# Substitutions in a nanobody against a CENP-V/GFA domain protein

The target is a CENP-V/GFA domain-containing protein from Rhodosorus marinus.

Target sequence: MWLECTKEKKANMAQELKNKDGMVIEGSCHCGKVKIKFISYTPCPFNVCHCHTDTKTAGAYTVNIMGVTSSLEVTGKEHLQTYRAVLENPDGTTKLSQHERKFCSHCASYLYAWDERWAAAFYPFYSCIDTPLPAIPTVQQSHMMLESKMDFILVPPGVPSENMFEQFPNRSIAKWHRDHGYFVPDDVPS

Starting nanobody, numbered sequentially along the chain: EVQLVESGGGLVQTGGSLRLSCTASGSDIDDLAIGWYRQVPGTQYELVAGINAEGKLKYEDSVKGRFTISRDNAKNTLYLQMNSLKPEDTGMYYCAGVPAGYEDESWGQGTQVTVSS

Computed backbone of the complex, before any changes:
């Protein structure tokens, strides 16, 4: 206890970038037929999404992290299926989302999203991740798509108002990590 | 939150040039996946050109070699230089962007580009 507290303070004062080599992360669907393994330089589960699509497809809210697509290994790929959400254009007509939401066809577990606009990155769903991830203090949480938040779900006390977004946040996942002392390679999409 | 304002559209003859501008507020432009879309009414929106936060570019095939996307981080502004314009380039051009990894973009109001024969 005493030694760990002292070590934590000294590490913070050293100002070294965290996670310089990346973190190896593993995840799985509930039934175990699909497993993923990947490297992430952006493993912090800070960003809580309340969007209508995620609340219909995954749970009362979602958290995603970001991983390196070229590092992604999938076991049970034959059980993955893709869903693309129906979104609106500015003129009110509909379009299919560029997000490919990957889920297990047997147990319906949502596993990750991928998007061609940022093909070198993919976005694993926090709940499918088995590897322990960094702890995020409430003051560093962000909550987005609050315009569609379910009434029963409360934003934790202590989330700063500048981290509460009716729609999407004003900075990327990569920038958030860089702002919080993480190394994020330049060739990883934001 | 993120707000985008386009300018620079207009009427131009075939073979002419225009430069579109999109000024961002509420976020730094180098944090966005951001690009230009165009639409002729009654058709689908088409991505013309995009740039991600790392500066990686994407162009629609019919504009490659004629259009150049760029950004000026100090001015928080995205540009589209359109050269050798053709009548089929006519449409409403929109700037759209979002921090990378998020699903749906914020859109500007659009700026009309009309290329006459």
């Amino acid at each position: 206890m005493w030694l760990e507290c002292t070590k934590e303070k000294k590490a913070n004062m050293a100002q070294e970038l965290k996670n310089k080599d990346g973190m190896v992360i593993e995840g799985s669907c509930h039934c175990g037929k699909v497993k993923i393994k990947f490297i992430s330089y952006t493993p912090c589960p800070f960003n809580v999404c309340h969007c209508h699509t995620d609340t219909k497809t995954a749970g009362a809210y979602t958290v995603n992290i970001m991983g390196v697509t070229s590092s992604l290994e999938v076991t049970g790929k034959e059980h993955l299926q893709t869903y693309r959400a129906v979104l609106e254009n500015p003129d009110g007509t509909t379009k299919l989302s560029q997000h490919e939401r990957k889920f297990c066809s047997h147990c319906a577990s949502y596993l990750y999203a991928w998007d061609e606009r940022w093909a070198a990155a993919f976005y694993p769903f926090y709940s499918c991740i088995d590897t322990p991830l960094p702890a995020i203090p409430t003051v560093q949480q962000s909550h987005m798509m609050l315009e569609s938040k379910m009434d029963f779900i409360l934003v934790p006390p202590g989330v700063p108002s500048e981290n509460m977004f009716e729609q999407f946040p004003n900075r990327s996942i990569a920038k958030w990590h860089r702002d919080h002392g993480y190394f994020v390679p330049d060739d990883v999409p934001s | 939150e993120v707000q985008l304002v386009e300018s620079g559209g207009g009427l131009v003859q075939t073979g002419g040039s225009l430069r579109l501008s999109c000024t961002a507020s509420g976020s730094d432009i180098d944090d966005l996946a951001i690009g230009w879309y165009r639409q002729v009414p009654g058709t689908q929106y088409e991505l013309v050109a995009g740039i991600n936060a790392e500066g990686k570019l994407k162009y629609e095939d019919s504009v490659k070699g004629r259009f150049t996307i760029s950004r000026d981080n100090a001015k928080n502004t995205l540009y589209l230089q359109m050269n050798s314009l053709k009548p089929e380039d006519t449409g409403m051009y929109y700037c759209a962007g979002v921090p990378a990894g998020y699903e749906d973009e914020s859109w500007g109001q659009g700026t009309q580009v009309t290329v006459s024969s």

Nothing here is measured: all structures and binding effects are computed predictions.

## Round 1: V98->Y, P99->D and A100->L

How does this CDR3 variant compare in affinity with the starting design, the first baseline?

Prediction: It falls far short. Originally, V98 and A100 rest against target W118, and P99 against target N170 and R171. The variant cannot be placed reliably on the target, so its contacts offer no explanation.

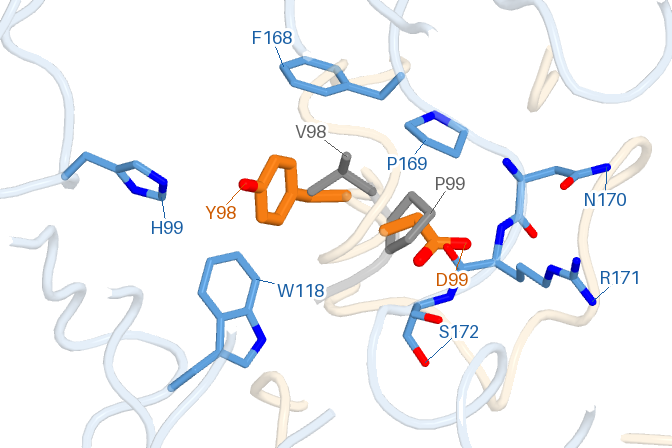
P99->D and V98->Y are overlaid on the earlier pose near target W118, F168 and N170, with old side chains gray, new ones orange and target residues blue. The close-ups each come from a single predicted structure, whose polar contacts are dashed; a bond that most other predictions lack is treated as absent in the text.

## Round 2: Y102->F

How does Y102->F in CDR3 stack up against the baseline on binding?

Prediction: It comes out ahead. Removing the hydroxyl costs a hydrogen bond to target N47, but the ring stays against target M144, F168 and P169 and adds M145. A less polar ring may suit this hydrophobic patch in the present loop. This variant becomes the baseline.

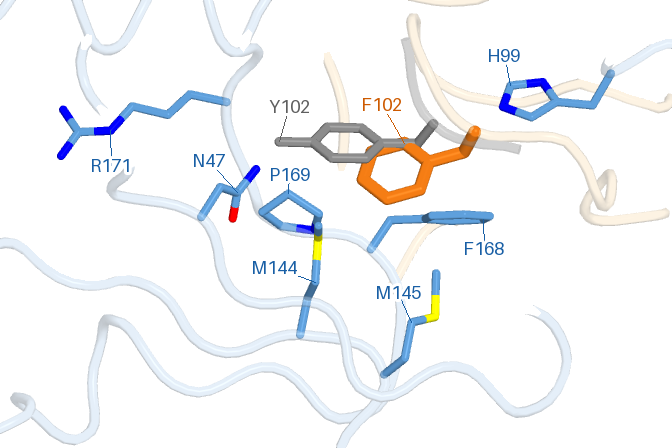
Y102->F is shown with target N47, M144, M145 and F168.

## Round 3: G101->F and E103->D

Would these CDR3 substitutions be worth keeping for binding?

Prediction: Not especially; binding barely changes. F101 trades glycine's backbone hydrogen bond to target H99 for packing against target Y123, M144 and I173. The shorter D103 retains the salt bridge to target R101. The pose shifts and framework hydrogen bonds to target D91 disappear, perhaps offsetting the new packing.

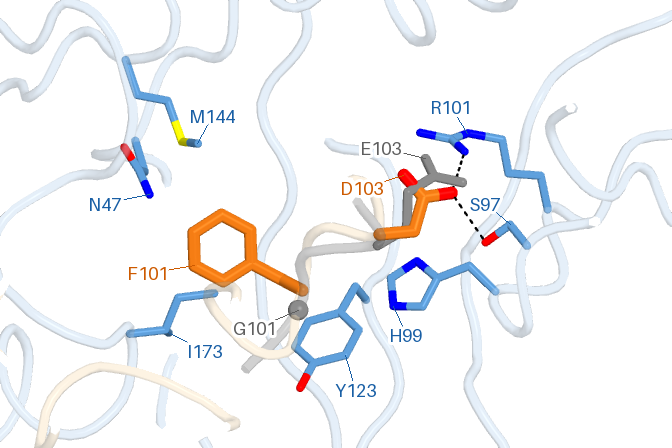
E103->D and G101->F appear with target R101, Y123 and I173.

## Round 4: N52->Y and K56->R

Is this CDR2 pair likely to hurt the interaction?

Prediction: No, it should help. N52 touches target R117, whereas the larger Y52 covers E116 as well. K56 has no stable partner, but R56 hydrogen-bonds to the backbone of target E116. Either firmer hold on this target loop could explain the gain, and both substitutions join F102 in the baseline.

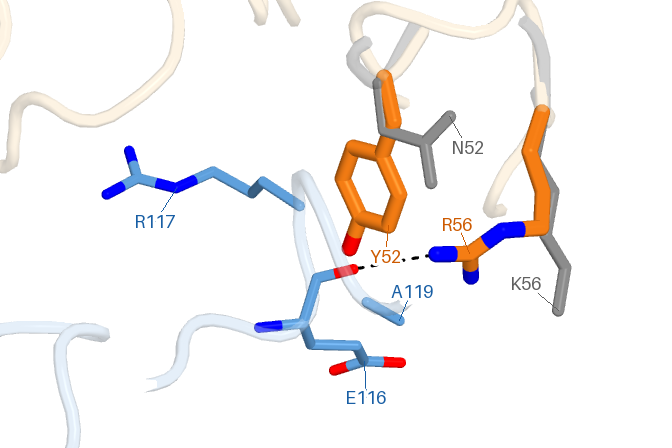
N52->Y and K56->R are drawn beside target E116 and R117.

## Round 5: E103->Y

How does the affinity of E103->Y compare with the baseline's?

Prediction: The two match closely. This CDR3 position gives up its salt bridge to target R101, while the new ring lies against target C51, A85 and L87 and hydrogen-bonds to target T53. Packing seems to compensate for the lost charge pair. The baseline keeps E103.

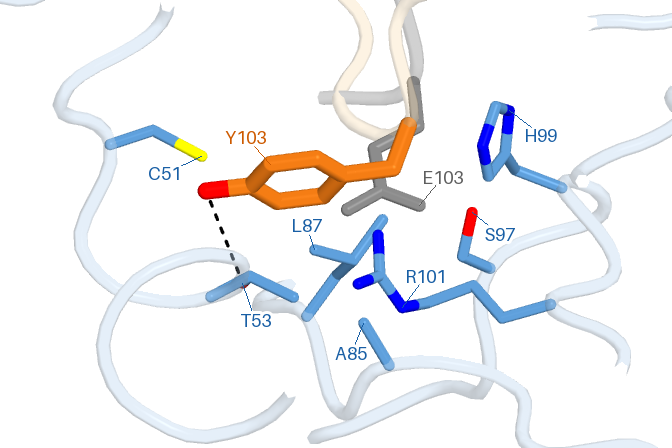
E103->Y is shown among target T53, L87, H99 and R101.

## Round 6: K58->Y, V98->I and A100->E

Where does this trio stand against the baseline on binding?

Prediction: Behind it, so none is kept. In CDR2, neutral Y58 loses lysine's salt bridge to target E116. In CDR3, I98 touches target R117 instead of W118 and F168, while E100 adds hydrogen bonds to target Y123 and the I173 backbone. The losses may outweigh these additions, though no substitution is isolated.

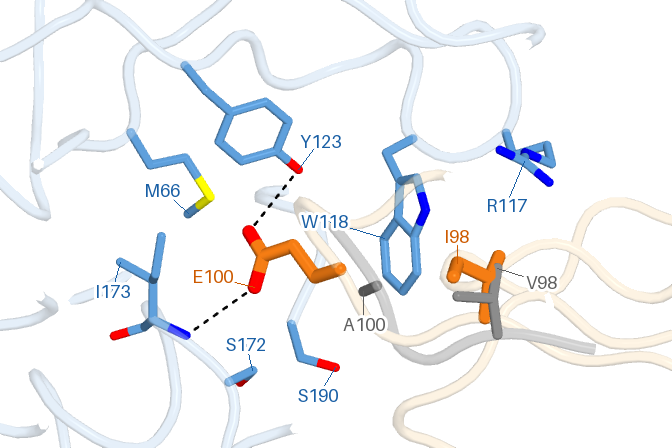
A100->E and V98->I appear with target R117, W118, Y123 and I173.

## Round 7: E54->K

Is reversing this CDR2 charge worthwhile for binding?

Prediction: Not really; binding hardly moves. E54 has no lasting contact, while K54 reaches target D187 and hydrogen-bonds to its backbone. That loop near the target's C-terminus may be too mobile to offer much, and E54 stays.

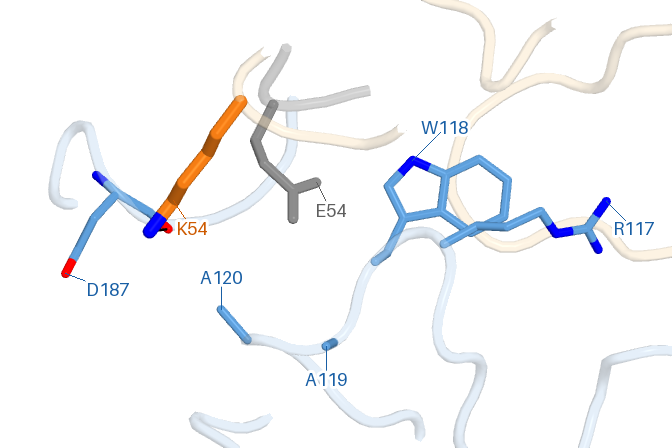
E54->K is drawn with target W118 and D187.

## Round 8: Y52->S and A100->V

Are these substitutions likely to weaken the interaction?

Prediction: Yes, and both are dropped. The small S52 only grazes target R117, where tyrosine covers both E116 and R117. V100 keeps alanine's contact with target W118 and adds S190. Losing the CDR2 ring is a plausible cause, but valine could contribute.

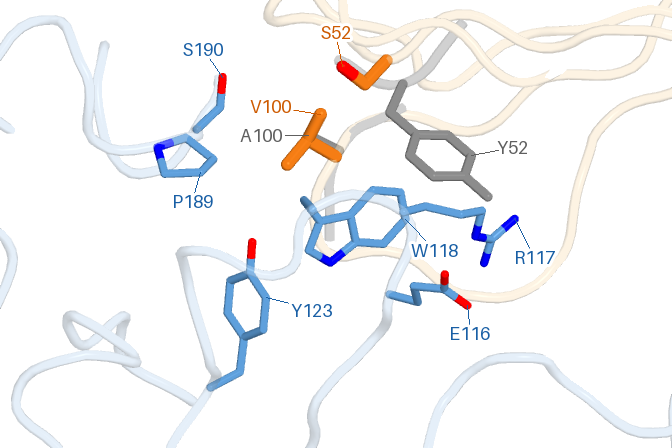
A100->V and Y52->S are shown with target E116, R117 and W118.

## Round 9: E54->F, P99->S and F102->D

How does this combination compare with the baseline in affinity?

Prediction: It is a close match and is not adopted. Of the hydrophobic target patch beneath F102, the charged D102 retains only F168. Meanwhile F54 gains packing against target D187, V188 and P189, and S99 adds a hydrogen bond to target N170. These gains may mask a cost at binder position 102.

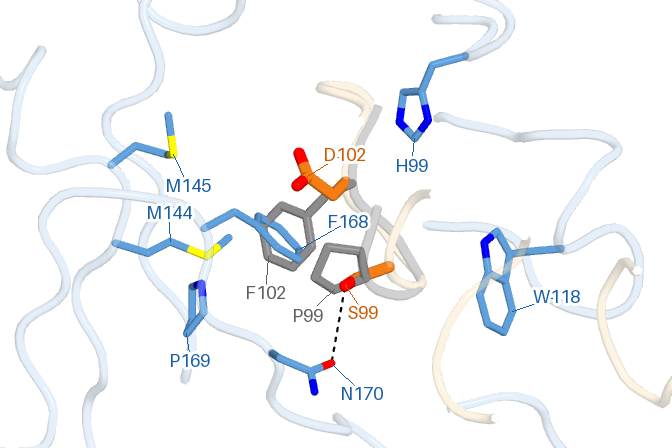
F102->D and P99->S appear beside target M144, F168 and N170.

## Round 10: G101->A

How does adding a methyl group at this CDR3 position measure up on binding?

Prediction: Roughly level with the baseline. Alanine touches target Y123 but loses the backbone hydrogen bond to target H99, apparently an even exchange. G101 remains.

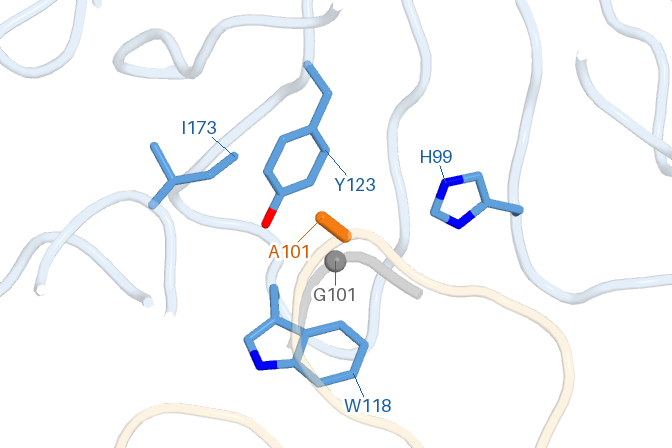
G101->A is drawn with target H99 and Y123.

## Round 11: G101->P

Would proline at the same position be worth keeping?

Prediction: No, binding declines. P101 presses against target D115, W118 and Y123, but the framework loses contacts with target P90 and D91. Alanine also forfeits the bond to target H99 without penalty, so proline's restricted backbone is the likelier problem.

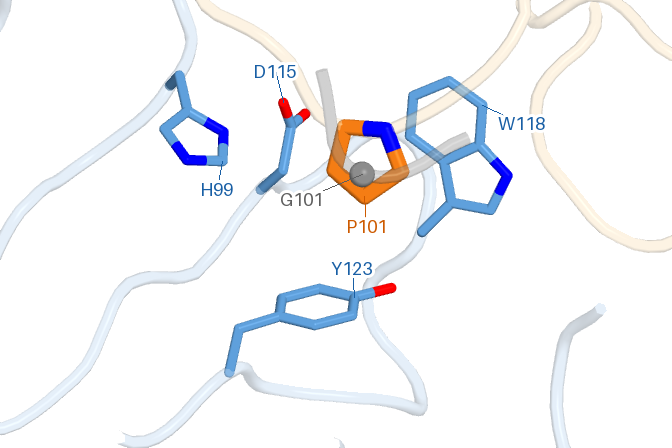
G101->P is shown with target H99, D115, W118 and Y123.

## Round 12: D104->Y

Is D104->Y in CDR3 likely to harm the interaction?

Prediction: No, it probably stays the same. Like aspartate, tyrosine touches target L87, and it also reaches target C51 and M145 and hydrogen-bonds to T53. Binder F102 loses its own contact with M145, so some packing may simply change hands. The baseline is unchanged.

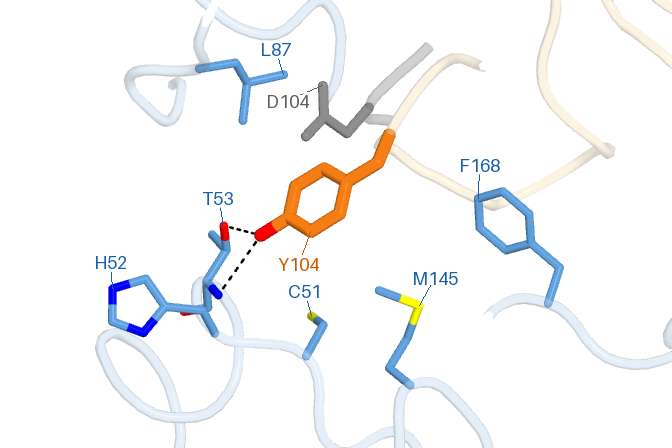
D104->Y appears among target C51, T53, L87 and M145.

## Round 13: Y52->P, R56->P and A100->V

How does this variant's affinity compare with the baseline's?

Prediction: It falls short and is set aside. Neither proline holds a target contact, so the grip of Y52 and R56 on the target's E116–R117 stretch is gone. V100 still meets target W118. The damage therefore seems to lie in CDR2, although valine is not tested alone.

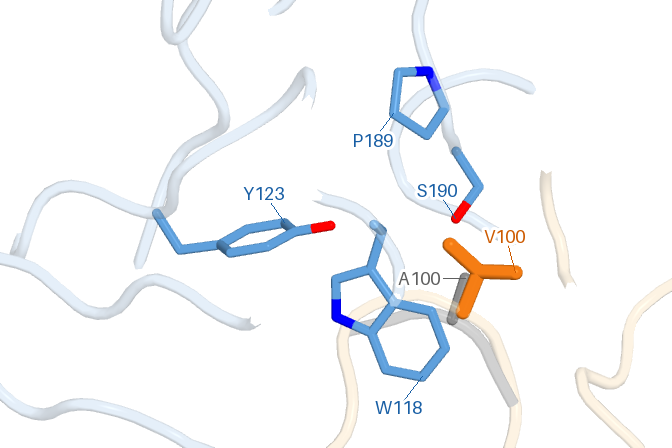
A100->V is drawn with target W118, Y123 and S190.

## Round 14: Y52->H, P99->N and F102->L

How do these three fare against the baseline on binding?

Prediction: They trail it and are not kept. H52 retains target R117 but loses E116, N99 merely brushes target F168 where proline packs against it, and L102 no longer reaches target M145. Thinner packing across CDR2 and CDR3 may add up to the decline.

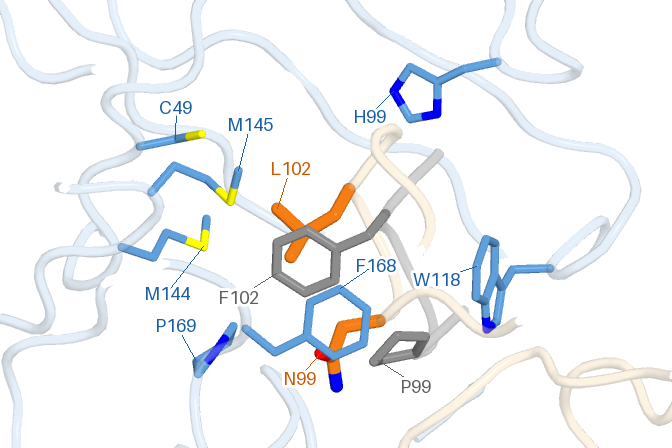
F102->L and P99->N are shown with target M144, M145 and F168.

## Round 15: G101->R and E103->K

Would two basic residues here in CDR3 be worth adopting?

Prediction: No, binding drops sharply. The new arginine touches target Y123 in place of glycine's bond to target H99. K103 loses glutamate's hydrogen bond to target S97 and salt bridge to target R101. Since Y103 manages without that bridge, repulsion from the target's arginine, or the lack of replacement contacts, may matter more. The two substitutions cannot be separated.

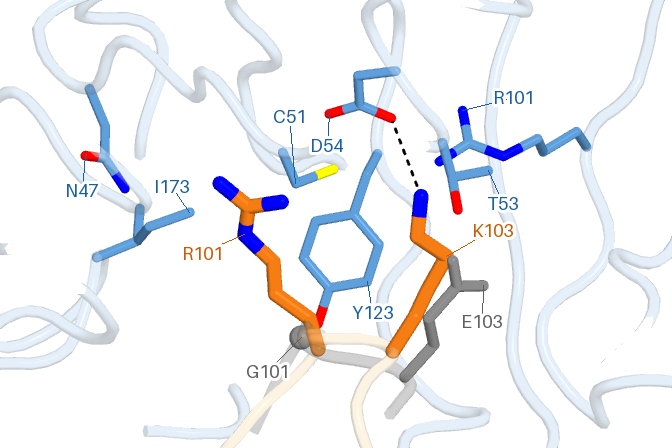
E103->K and G101->R appear with target D54, R101 and Y123.

## Round 16: A100->E, F102->Y and D104->R

Is this CDR3 set likely to hurt the interaction?

Prediction: No, it should strengthen it. E100 stays against target W118 and forms a backbone-to-backbone hydrogen bond with target I173. The restored Y102 leaves target M145 but adds S172 and I173. R104 exchanges aspartate's contact with target L87 for a salt bridge to target E147 and packing against F168.

E100 is part of a losing set in round 6, and tyrosine trails phenylalanine in round 2, so the benefit may come from R104 or from the combination. All three enter the baseline.

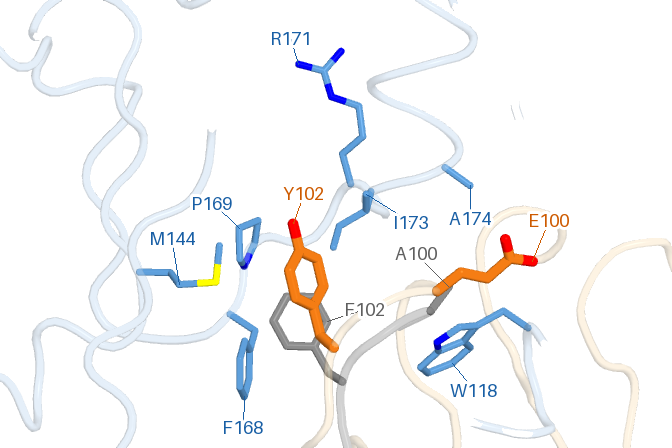
F102->Y and A100->E are drawn with target W118, M144, F168 and I173.

## Round 17: A53->S, G101->A and R104->G

How does this variant compare in affinity with the new baseline?

Prediction: It falls short, so the baseline stands. In CDR2, S53 preserves alanine's contacts with target R117 and W118. A101 adds packing against target Y123, but is neutral alone in round 10. G104 loses the salt bridge to target E147, and CDR1 hydrogen bonds to target N170 and S172 also vanish. Removing the arginine is the likeliest cause, though unproven.

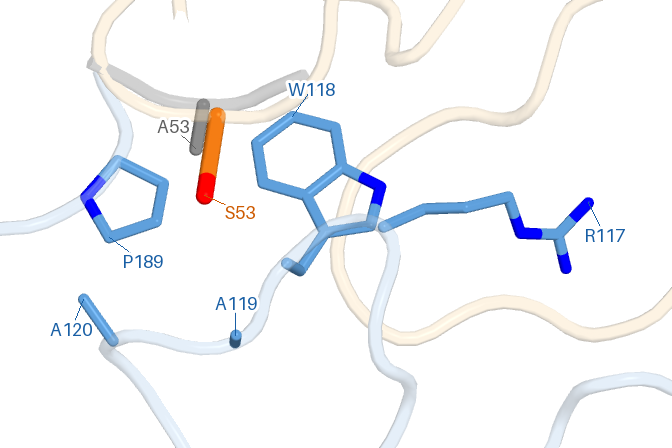
A53->S is shown beside target R117 and W118.

## The final design

The best design is the round 16 variant, predicted to bind far better than the start, with a confidently modelled interface. It carries N52->Y, K56->R, A100->E and D104->R, with position 102 back at tyrosine.

Final sequence: EVQLVESGGGLVQTGGSLRLSCTASGSDIDDLAIGWYRQVPGTQYELVAGIYAEGRLKYEDSVKGRFTISRDNAKNTLYLQMNSLKPEDTGMYYCAGVPEGYERESWGQGTQVTVSS

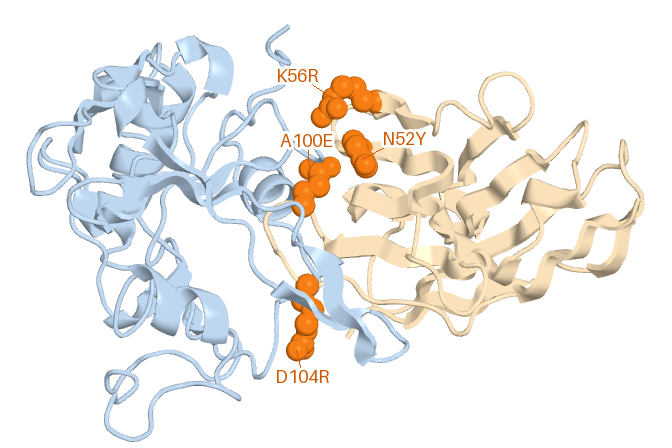
The final complex shows the target in pale blue and the binder in pale orange, with side chains that differ from the start as orange spheres.

## What does this target want from a binder?

In CDR2, the predictions favor a large aromatic at 52 and basic residues at 56 and 58, together holding target E116 and R117. In CDR3, they favor V98 and E100 against target W118, an aromatic ring at 102 on target M144, F168 and P169, and arginine at 104 facing target E147. Position 103 accepts either an acid that pairs with target R101 or a tyrosine that packs nearby. Most of these preferences are inferred from grouped substitutions. The unchanged CDR1 also engages target N170 and S172, while framework Q39, Y45 and W107 hold target P90 and D91.

The predictions disfavor proline at binder position 101, basic residues at 101 and 103 together, and combinations that strip away the contacts of Y52, K58 or R104. Extra contacts alone, as with K54 or Y104, do not ensure better predicted binding.